# Fitting an antibody to a RelE/ParE family toxin

How can an antibody cover a greasy surface while satisfying the charges beside it? That was the problem posed by this site on a bacterial RelE/ParE family toxin from a type II toxin-antitoxin system. Hydrophobic side chains on helix and strand lay near charged and polar groups, which are costly to bury without a partner.

The target sequence: MQFIETELFTEDVKKLLDDDEYHKLQVFMAQHPDCGDVIQETGGLRKMRWGARGKGKRSGVRIIYFHRSQRYEIRLLLIYQKGIKDDLTLQEKAVLRMLNERW

The starting antibody Fv: VH: QVQLVQSGAEVKKPGSSVKVSCKASGYTFTKYSIEWVRQAPGQGLEWMGIIAPIFNIADYNQRFKGRVTITADESTSTAYMELSSLRSEDTAVYYCARTGEENDAPLALWGQGTLVTVSS VL: DIVMTQTPLSLSVTPGQPASISCRSSQSLLDSDGKNYLHWYLQKPGQSPQLLIYEASNRASGVPDRFSGSGSGTDFTLKISRVEAEDVGVYYCMQNLELPSTFGQGTKLEIK

All structures and changes in binding described here came from computation, with nothing measured in the laboratory. Residues are numbered sequentially along each chain, and each step was compared with the working design, the best variant up to that point.

## 1. Two leucines, a phenylalanine and an arginine

Leucine in place of heavy-chain Ile54 and Ile57, phenylalanine in place of heavy-chain Asp104 and arginine in place of light-chain Tyr37 were together predicted to impair binding. Ile54 had rested against target Tyr80 and Lys85, Ile57 against Val95 and Leu99, and Tyr37 against Leu90, while Asp104 had grazed Thr89. The variant could not be placed reliably, and no single mutation could be blamed.

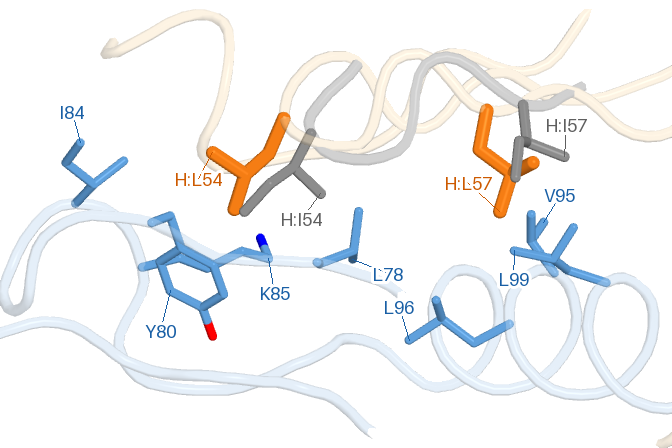
Leucine in place of heavy-chain Ile54 and Ile57 near target Tyr80, Lys85, Val95 and Leu99, with old side chains gray, new ones orange and target residues blue. Each close-up shows one of several predicted models, with close polar atoms joined by dashes; a bond that most other predictions lack is treated as absent in the text.

## 2. Heavy-chain positions 33 and 55

Glutamate in place of heavy-chain Ser33, with tyrosine in place of heavy-chain Phe55, was predicted to diminish binding sharply. Ser33 had hydrogen-bonded to target Glu92, and Phe55 had nestled among target Leu78, Leu88 and Leu96. Facing one acid with another, or pushing a hydroxyl among leucines, could be costly, but no dependable model emerged to support either idea.

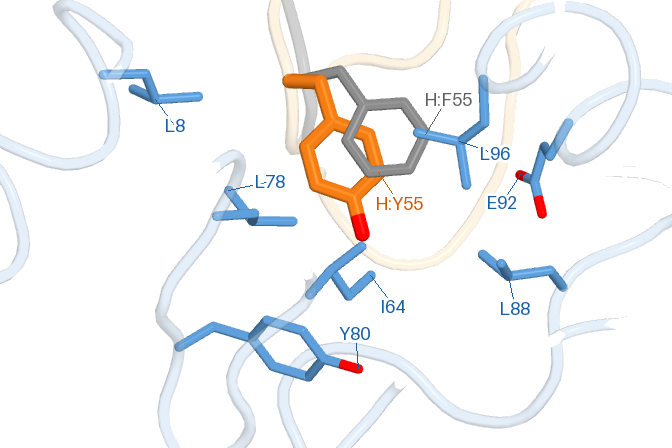
Tyrosine in place of heavy-chain Phe55, overlaid on the earlier pose near target Leu78, Leu88 and Leu96.

## 3. Light-chain position 97

With glutamine in place of light-chain Leu97, the antibody was expected to be a weaker binder. The leucine had only brushed target Leu90, and the variant's placement was uncertain, so the contacts did not explain the result.

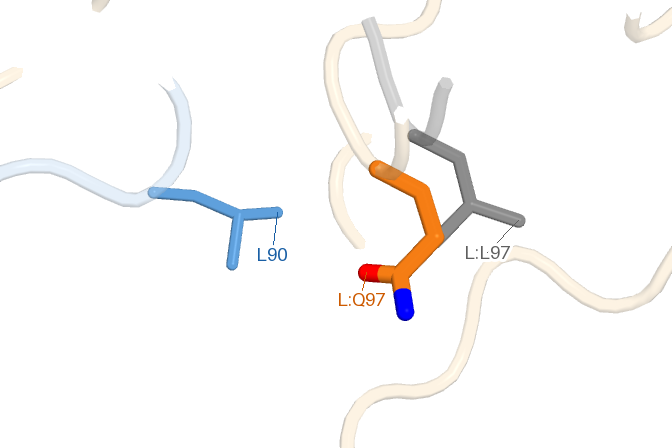
Glutamine in place of light-chain Leu97, beside target Leu90.

## 4. Two glycines and two larger side chains

Glycine in place of heavy-chain Ile54 and Asp104, phenylalanine in place of heavy-chain Ala105 and arginine in place of light-chain Asn96 were predicted to be harmful as a set. Asn96 had hydrogen-bonded to target Gln91, an arrangement that a long arginine might not preserve. The glycines removed side chains near target Tyr80 and Thr89, while Ala105 had made no lasting contact. Without a trustworthy pose, the cause stayed open.

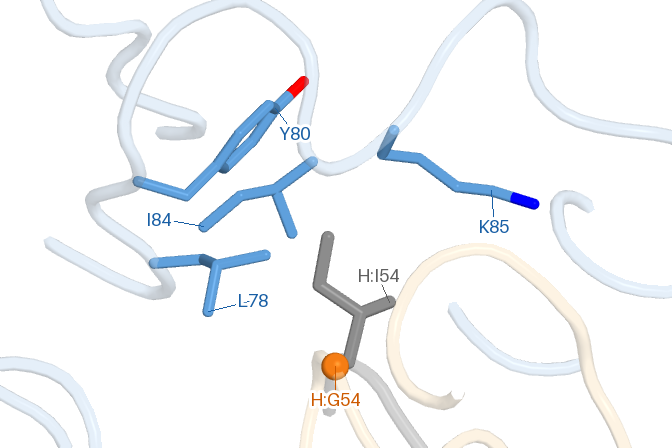
Glycine in place of heavy-chain Ile54, overlaid on the earlier pose near target Tyr80, Ile84 and Lys85.

## 5. Light-chain position 37

Histidine in place of light-chain Tyr37 was predicted to impair binding. The tyrosine had lain against target Leu90, which a smaller, more polar ring might cover less well, although the new complex could not be modelled with confidence. The starting antibody remained the working design.

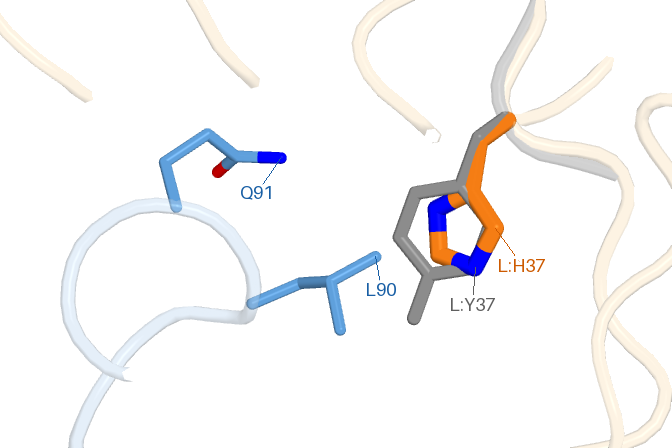
Histidine in place of light-chain Tyr37, overlaid on the earlier pose near target Leu90 and Gln91.

## 6. Heavy-chain position 32

Lysine in place of heavy-chain Tyr32 was predicted to boost binding greatly. Where tyrosine had skimmed target Lys85 and Glu92, lysine formed a salt bridge with target Asp86. Neighbouring heavy-chain Lys31 gave up its own bridge to that aspartate and packed against it instead, suggesting that position 32 presented the charge better. This variant became the working design.

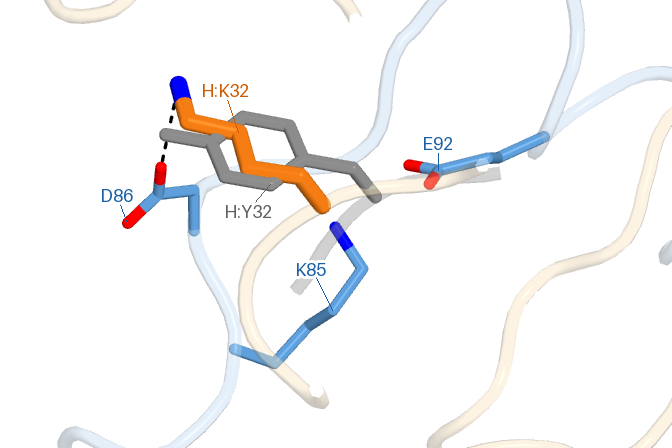
Lysine in place of heavy-chain Tyr32, with target Lys85, Asp86 and Glu92.

## 7. A mutation in each chain

Valine in place of heavy-chain Ile57 and histidine in place of light-chain Asp31 were predicted to improve binding, and both were carried forward. Valine kept the contacts with target Val95 and Leu99. The aspartate had sat close to another negative charge, target Glu41, whereas histidine leaned on target Leu90. Relief of that repulsion seemed a plausible reason, though neither mutation was tried alone.

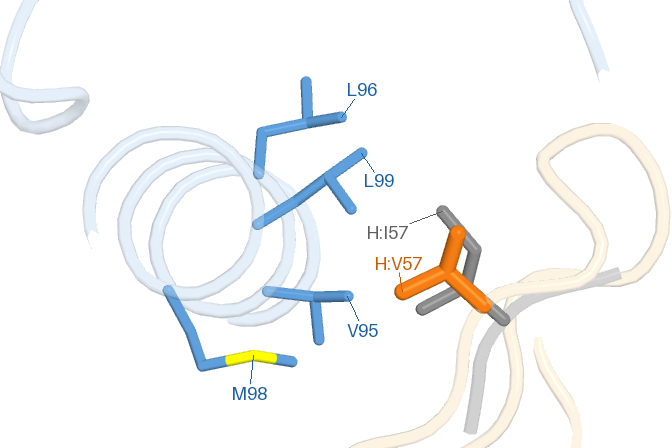
Valine in place of heavy-chain Ile57, near target Val95 and Leu99.

## 8. Heavy-chain positions 31 and 56

A variant with tryptophan in place of heavy-chain Lys31 and leucine in place of heavy-chain Asn56 was expected to be a weaker binder. Lys31 had paired its backbone with those of target Ile84 and Asp86. Tryptophan still engaged target Ile84 and Lys85 but let go of Asp86, and the heavy-chain Lys32 salt bridge vanished too. Position 56 lost only a faint contact with target Leu8, so disruption around Asp86 seemed the likelier cause.

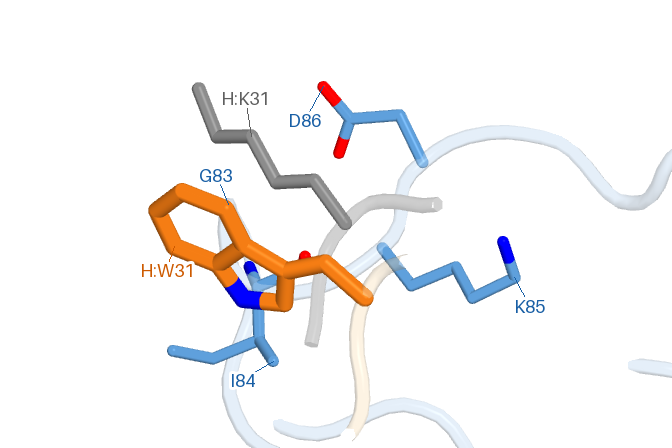
Tryptophan in place of heavy-chain Lys31, beside target Ile84, Lys85 and Asp86.

## 9. Mutations in CDR-H2 and CDR-H3

The heavy chain received leucine in place of Ala52, serine in place of Gly100, aspartate in place of Asn103 and phenylalanine in place of Leu107. The combination was predicted to be helpful and became the working design.

None of the old residues had steadily touched the target, and of the new ones only Leu52 did, reaching target Glu92 and Val95. Nearby, heavy-chain Phe55 traded target Leu88 for Tyr80, and heavy-chain Asp59 took over from Val57 against target Val95. Leucine may have filled a gap, but its contribution was not isolated.

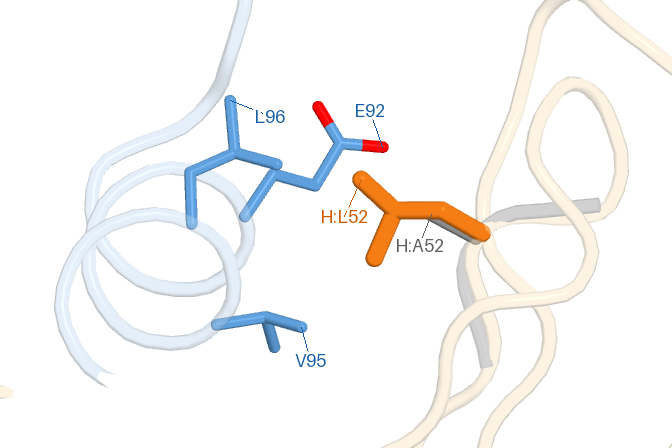
Leucine in place of heavy-chain Ala52, with target Glu92, Val95 and Leu96.

## 10. An amide at heavy-chain position 32

Asparagine in place of heavy-chain Lys32 was predicted to diminish binding. Short and neutral, it lost the salt bridge to target Asp86 and merely grazed Glu92. Heavy-chain Lys31 also lost its backbone pairing with target Ile84 and Asp86, suggesting that the bridge helped hold the two loops together.

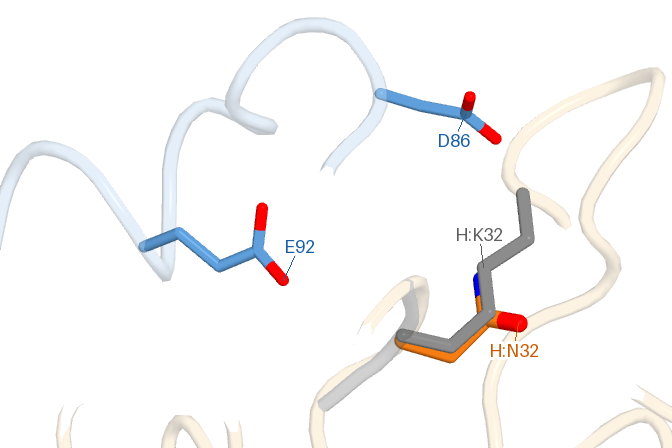
Asparagine in place of heavy-chain Lys32, with target Asp86 and Glu92.

## 11. Three reversions and a glycine

This step put alanine in place of Leu52, glycine in place of Ile54 and isoleucine in place of Val57 in the heavy chain, plus aspartate in place of light-chain His31. It was predicted to be harmless, but was not kept.

Ala52 no longer reached the target, Gly54 gave up packing around target Tyr80 and Lys85, and Asp31 replaced a hydrogen bond to target Glu41 with a like-charge encounter. However, Ile57 spread across target Leu78, Val95 and Leu96, heavy-chain Phe55 gained target Lys85 and Leu88, and heavy-chain Lys31 exchanged backbone pairing for a salt bridge to target Asp86. Gains and losses may have cancelled.

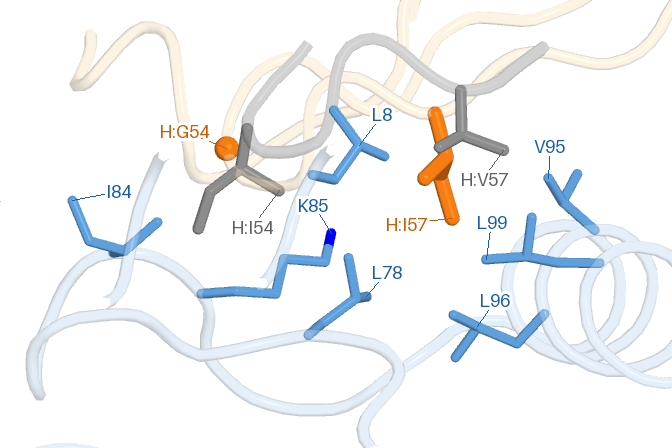
Isoleucine in place of heavy-chain Val57 and glycine in place of heavy-chain Ile54, near target Leu78, Ile84, Val95 and Leu96.

## 12. Two threonines

Threonine in place of both heavy-chain Pro53 and Ser100 left predicted binding about the same. Neither position held the target before or after, which may explain the tolerance. Heavy-chain Leu52 picked up target Leu96 without evident benefit, and the working design stood.

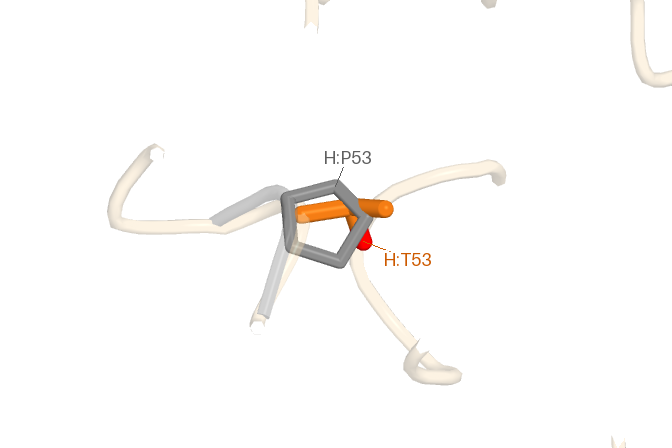
Threonine in place of heavy-chain Pro53, with no target residue near enough to draw.

## 13. A longer acid and an aromatic ring

Glutamate in place of heavy-chain Asp59 and tyrosine in place of light-chain Leu97 were predicted to be harmless. Glutamate retained target Val95 and Met98 and added a salt bridge to Arg102. Tyrosine, like leucine, scarcely met target Leu90, while light-chain Leu99 gained target Met98. The extra contacts brought no clear advantage, and neither mutation was retained.

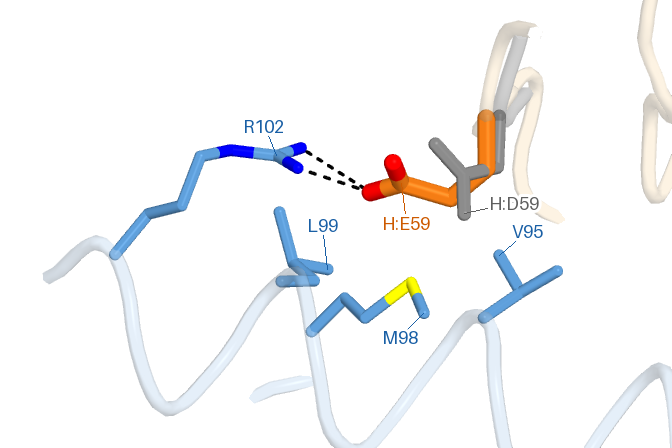
Glutamate in place of heavy-chain Asp59, near target Val95, Met98 and Arg102.

## 14. Heavy-chain position 52

With isoleucine in place of heavy-chain Leu52, the antibody was expected to bind about as well. Both isomers covered target Glu92 and Val95, so branching seemed to matter little. Heavy-chain Val57 regained target Val95, while heavy-chain Ser33 lost its backbone hydrogen bond to target Glu92. Leucine stayed.

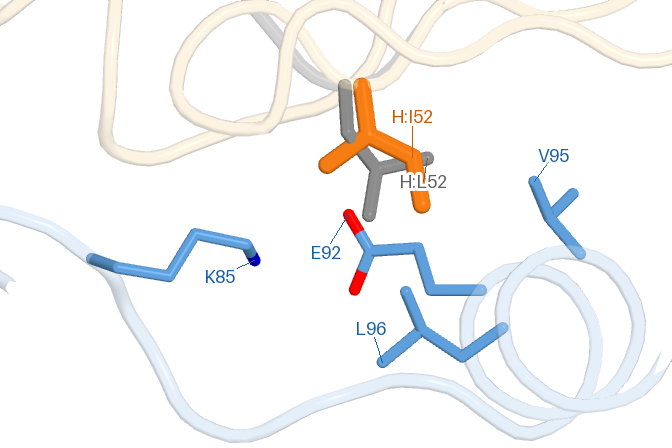
Isoleucine in place of heavy-chain Leu52, near target Glu92 and Val95.

## 15. Heavy-chain positions 31 and 33

Histidine in place of heavy-chain Lys31, with glycine in place of heavy-chain Ser33, was predicted to impair binding severely. Histidine kept target Ile84 and Lys85 but lost Asp86, and glycine, lacking serine's hydroxyl, made no hydrogen bond to target Glu92. The heavy-chain Lys32 salt bridge also disappeared, as did the hydrogen bonds from heavy-chain Thr30 to target Ile84 and light-chain His31 to target Glu41. Together the mutations appeared to loosen a whole polar network.

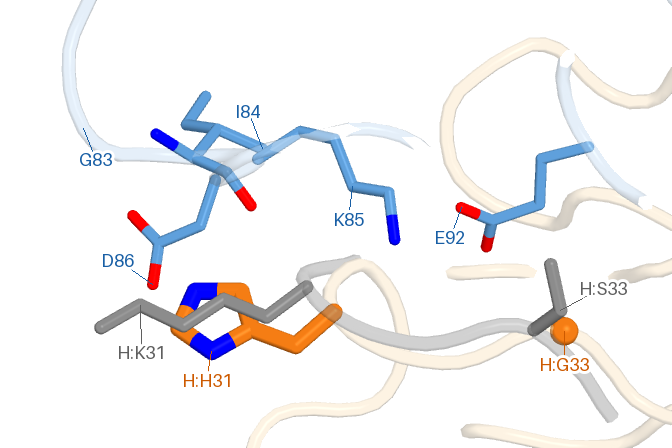
Histidine in place of heavy-chain Lys31 and glycine in place of heavy-chain Ser33, near target Ile84, Asp86 and Glu92.

## 16. An amide, two glycines and a valine

Asparagine in place of Leu52 and glycine in place of Phe55 and Asp104 in the heavy chain, with valine in place of light-chain Leu97, were predicted to be harmful. Position 52 stopped packing against target Glu92 and Val95, position 55 against Leu78 and Tyr80, and position 104 against Thr89. Valine kept only a glancing contact with target Leu90. Reduced surface coverage was a likely cause, and the variant was dropped.

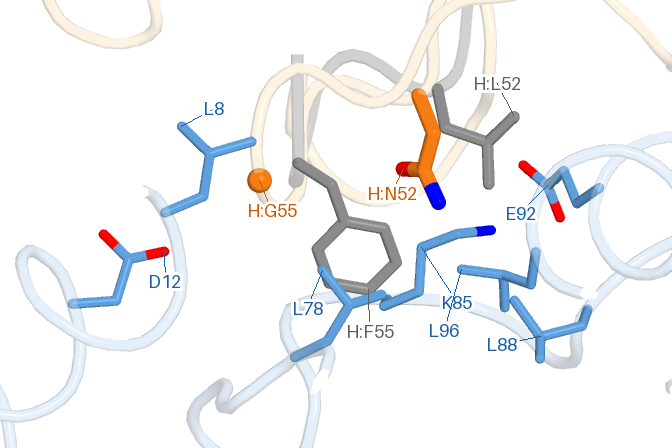
Glycine in place of heavy-chain Phe55 and asparagine in place of heavy-chain Leu52, near target Leu78, Leu88 and Glu92.

## 17. A phenylalanine and three conservative mutations

The heavy chain took phenylalanine in place of Lys32, serine in place of Thr99 and aspartate in place of Glu101, alongside glutamine in place of light-chain Glu98. The result was expected to be a weaker binder. Phenylalanine could not form the salt bridge to target Asp86 and only brushed Lys85 and Glu92. Heavy-chain Lys31 lost its backbone pairing, and light-chain His31 its hydrogen bond to target Glu41. The other mutated positions made no stable contacts, so position 32 was the natural suspect, consistent with step 10.

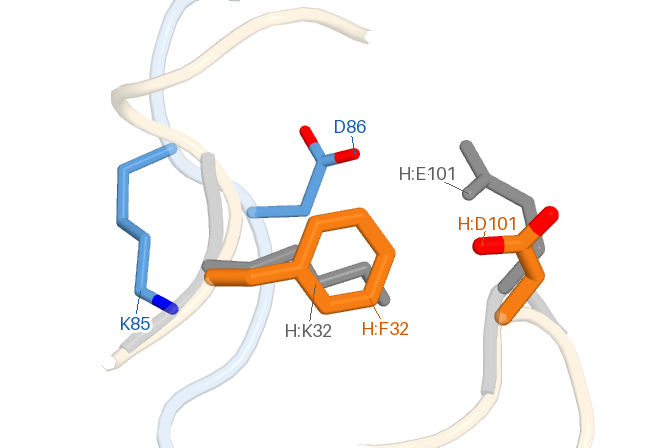
Phenylalanine in place of heavy-chain Lys32 and aspartate in place of heavy-chain Glu101, with target Lys85 and Asp86.

## What the predictions favored

The best design overall came from step 9 and included the mutations of steps 6 and 7. It was expected to be a far stronger binder than the starting antibody, and its interface was modelled with confidence.

Its sequence: VH: QVQLVQSGAEVKKPGSSVKVSCKASGYTFTKKSIEWVRQAPGQGLEWMGIILPIFNVADYNQRFKGRVTITADESTSTAYMELSSLRSEDTAVYYCARTSEEDDAPFALWGQGTLVTVSS VL: DIVMTQTPLSLSVTPGQPASISCRSSQSLLHSDGKNYLHWYLQKPGQSPQLLIYEASNRASGVPDRFSGSGSGTDFTLKISRVEAEDVGVYYCMQNLELPSTFGQGTKLEIK

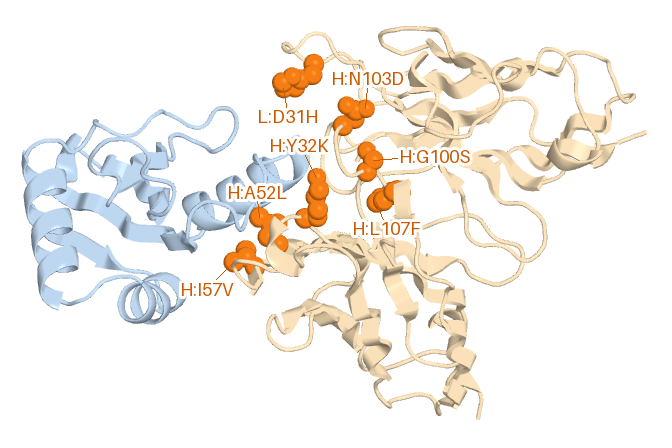
The whole final complex, with the target pale blue, the antibody pale orange and side chains that differ from the start as orange spheres.

Above all, the predictions favored a polar heavy-chain CDR-H1: Lys32 paired with target Asp86, Ser33 hydrogen-bonded to target Glu92, and Thr30 and Lys31 along the target loop from Ile84 to Asp86. Beside it, they favored hydrophobic cover from heavy-chain positions 52, 54, 55 and 57 over target Leu78, Tyr80, Val95 and Leu99, with phenylalanine at 55 and some freedom among its aliphatic neighbours. In the light chain, the favored design set Tyr37 and His31 against target Leu90 and the amide of Asn96 against target Gln91.

The clearest things to avoid were an uncharged residue at heavy-chain 32, histidine at light-chain 37 and glutamine at light-chain 97. Combined mutations argued, less directly, against rings at heavy-chain 31, glutamate or glycine at heavy-chain 33, tyrosine or glycine at heavy-chain 55, and an acid facing target Glu41.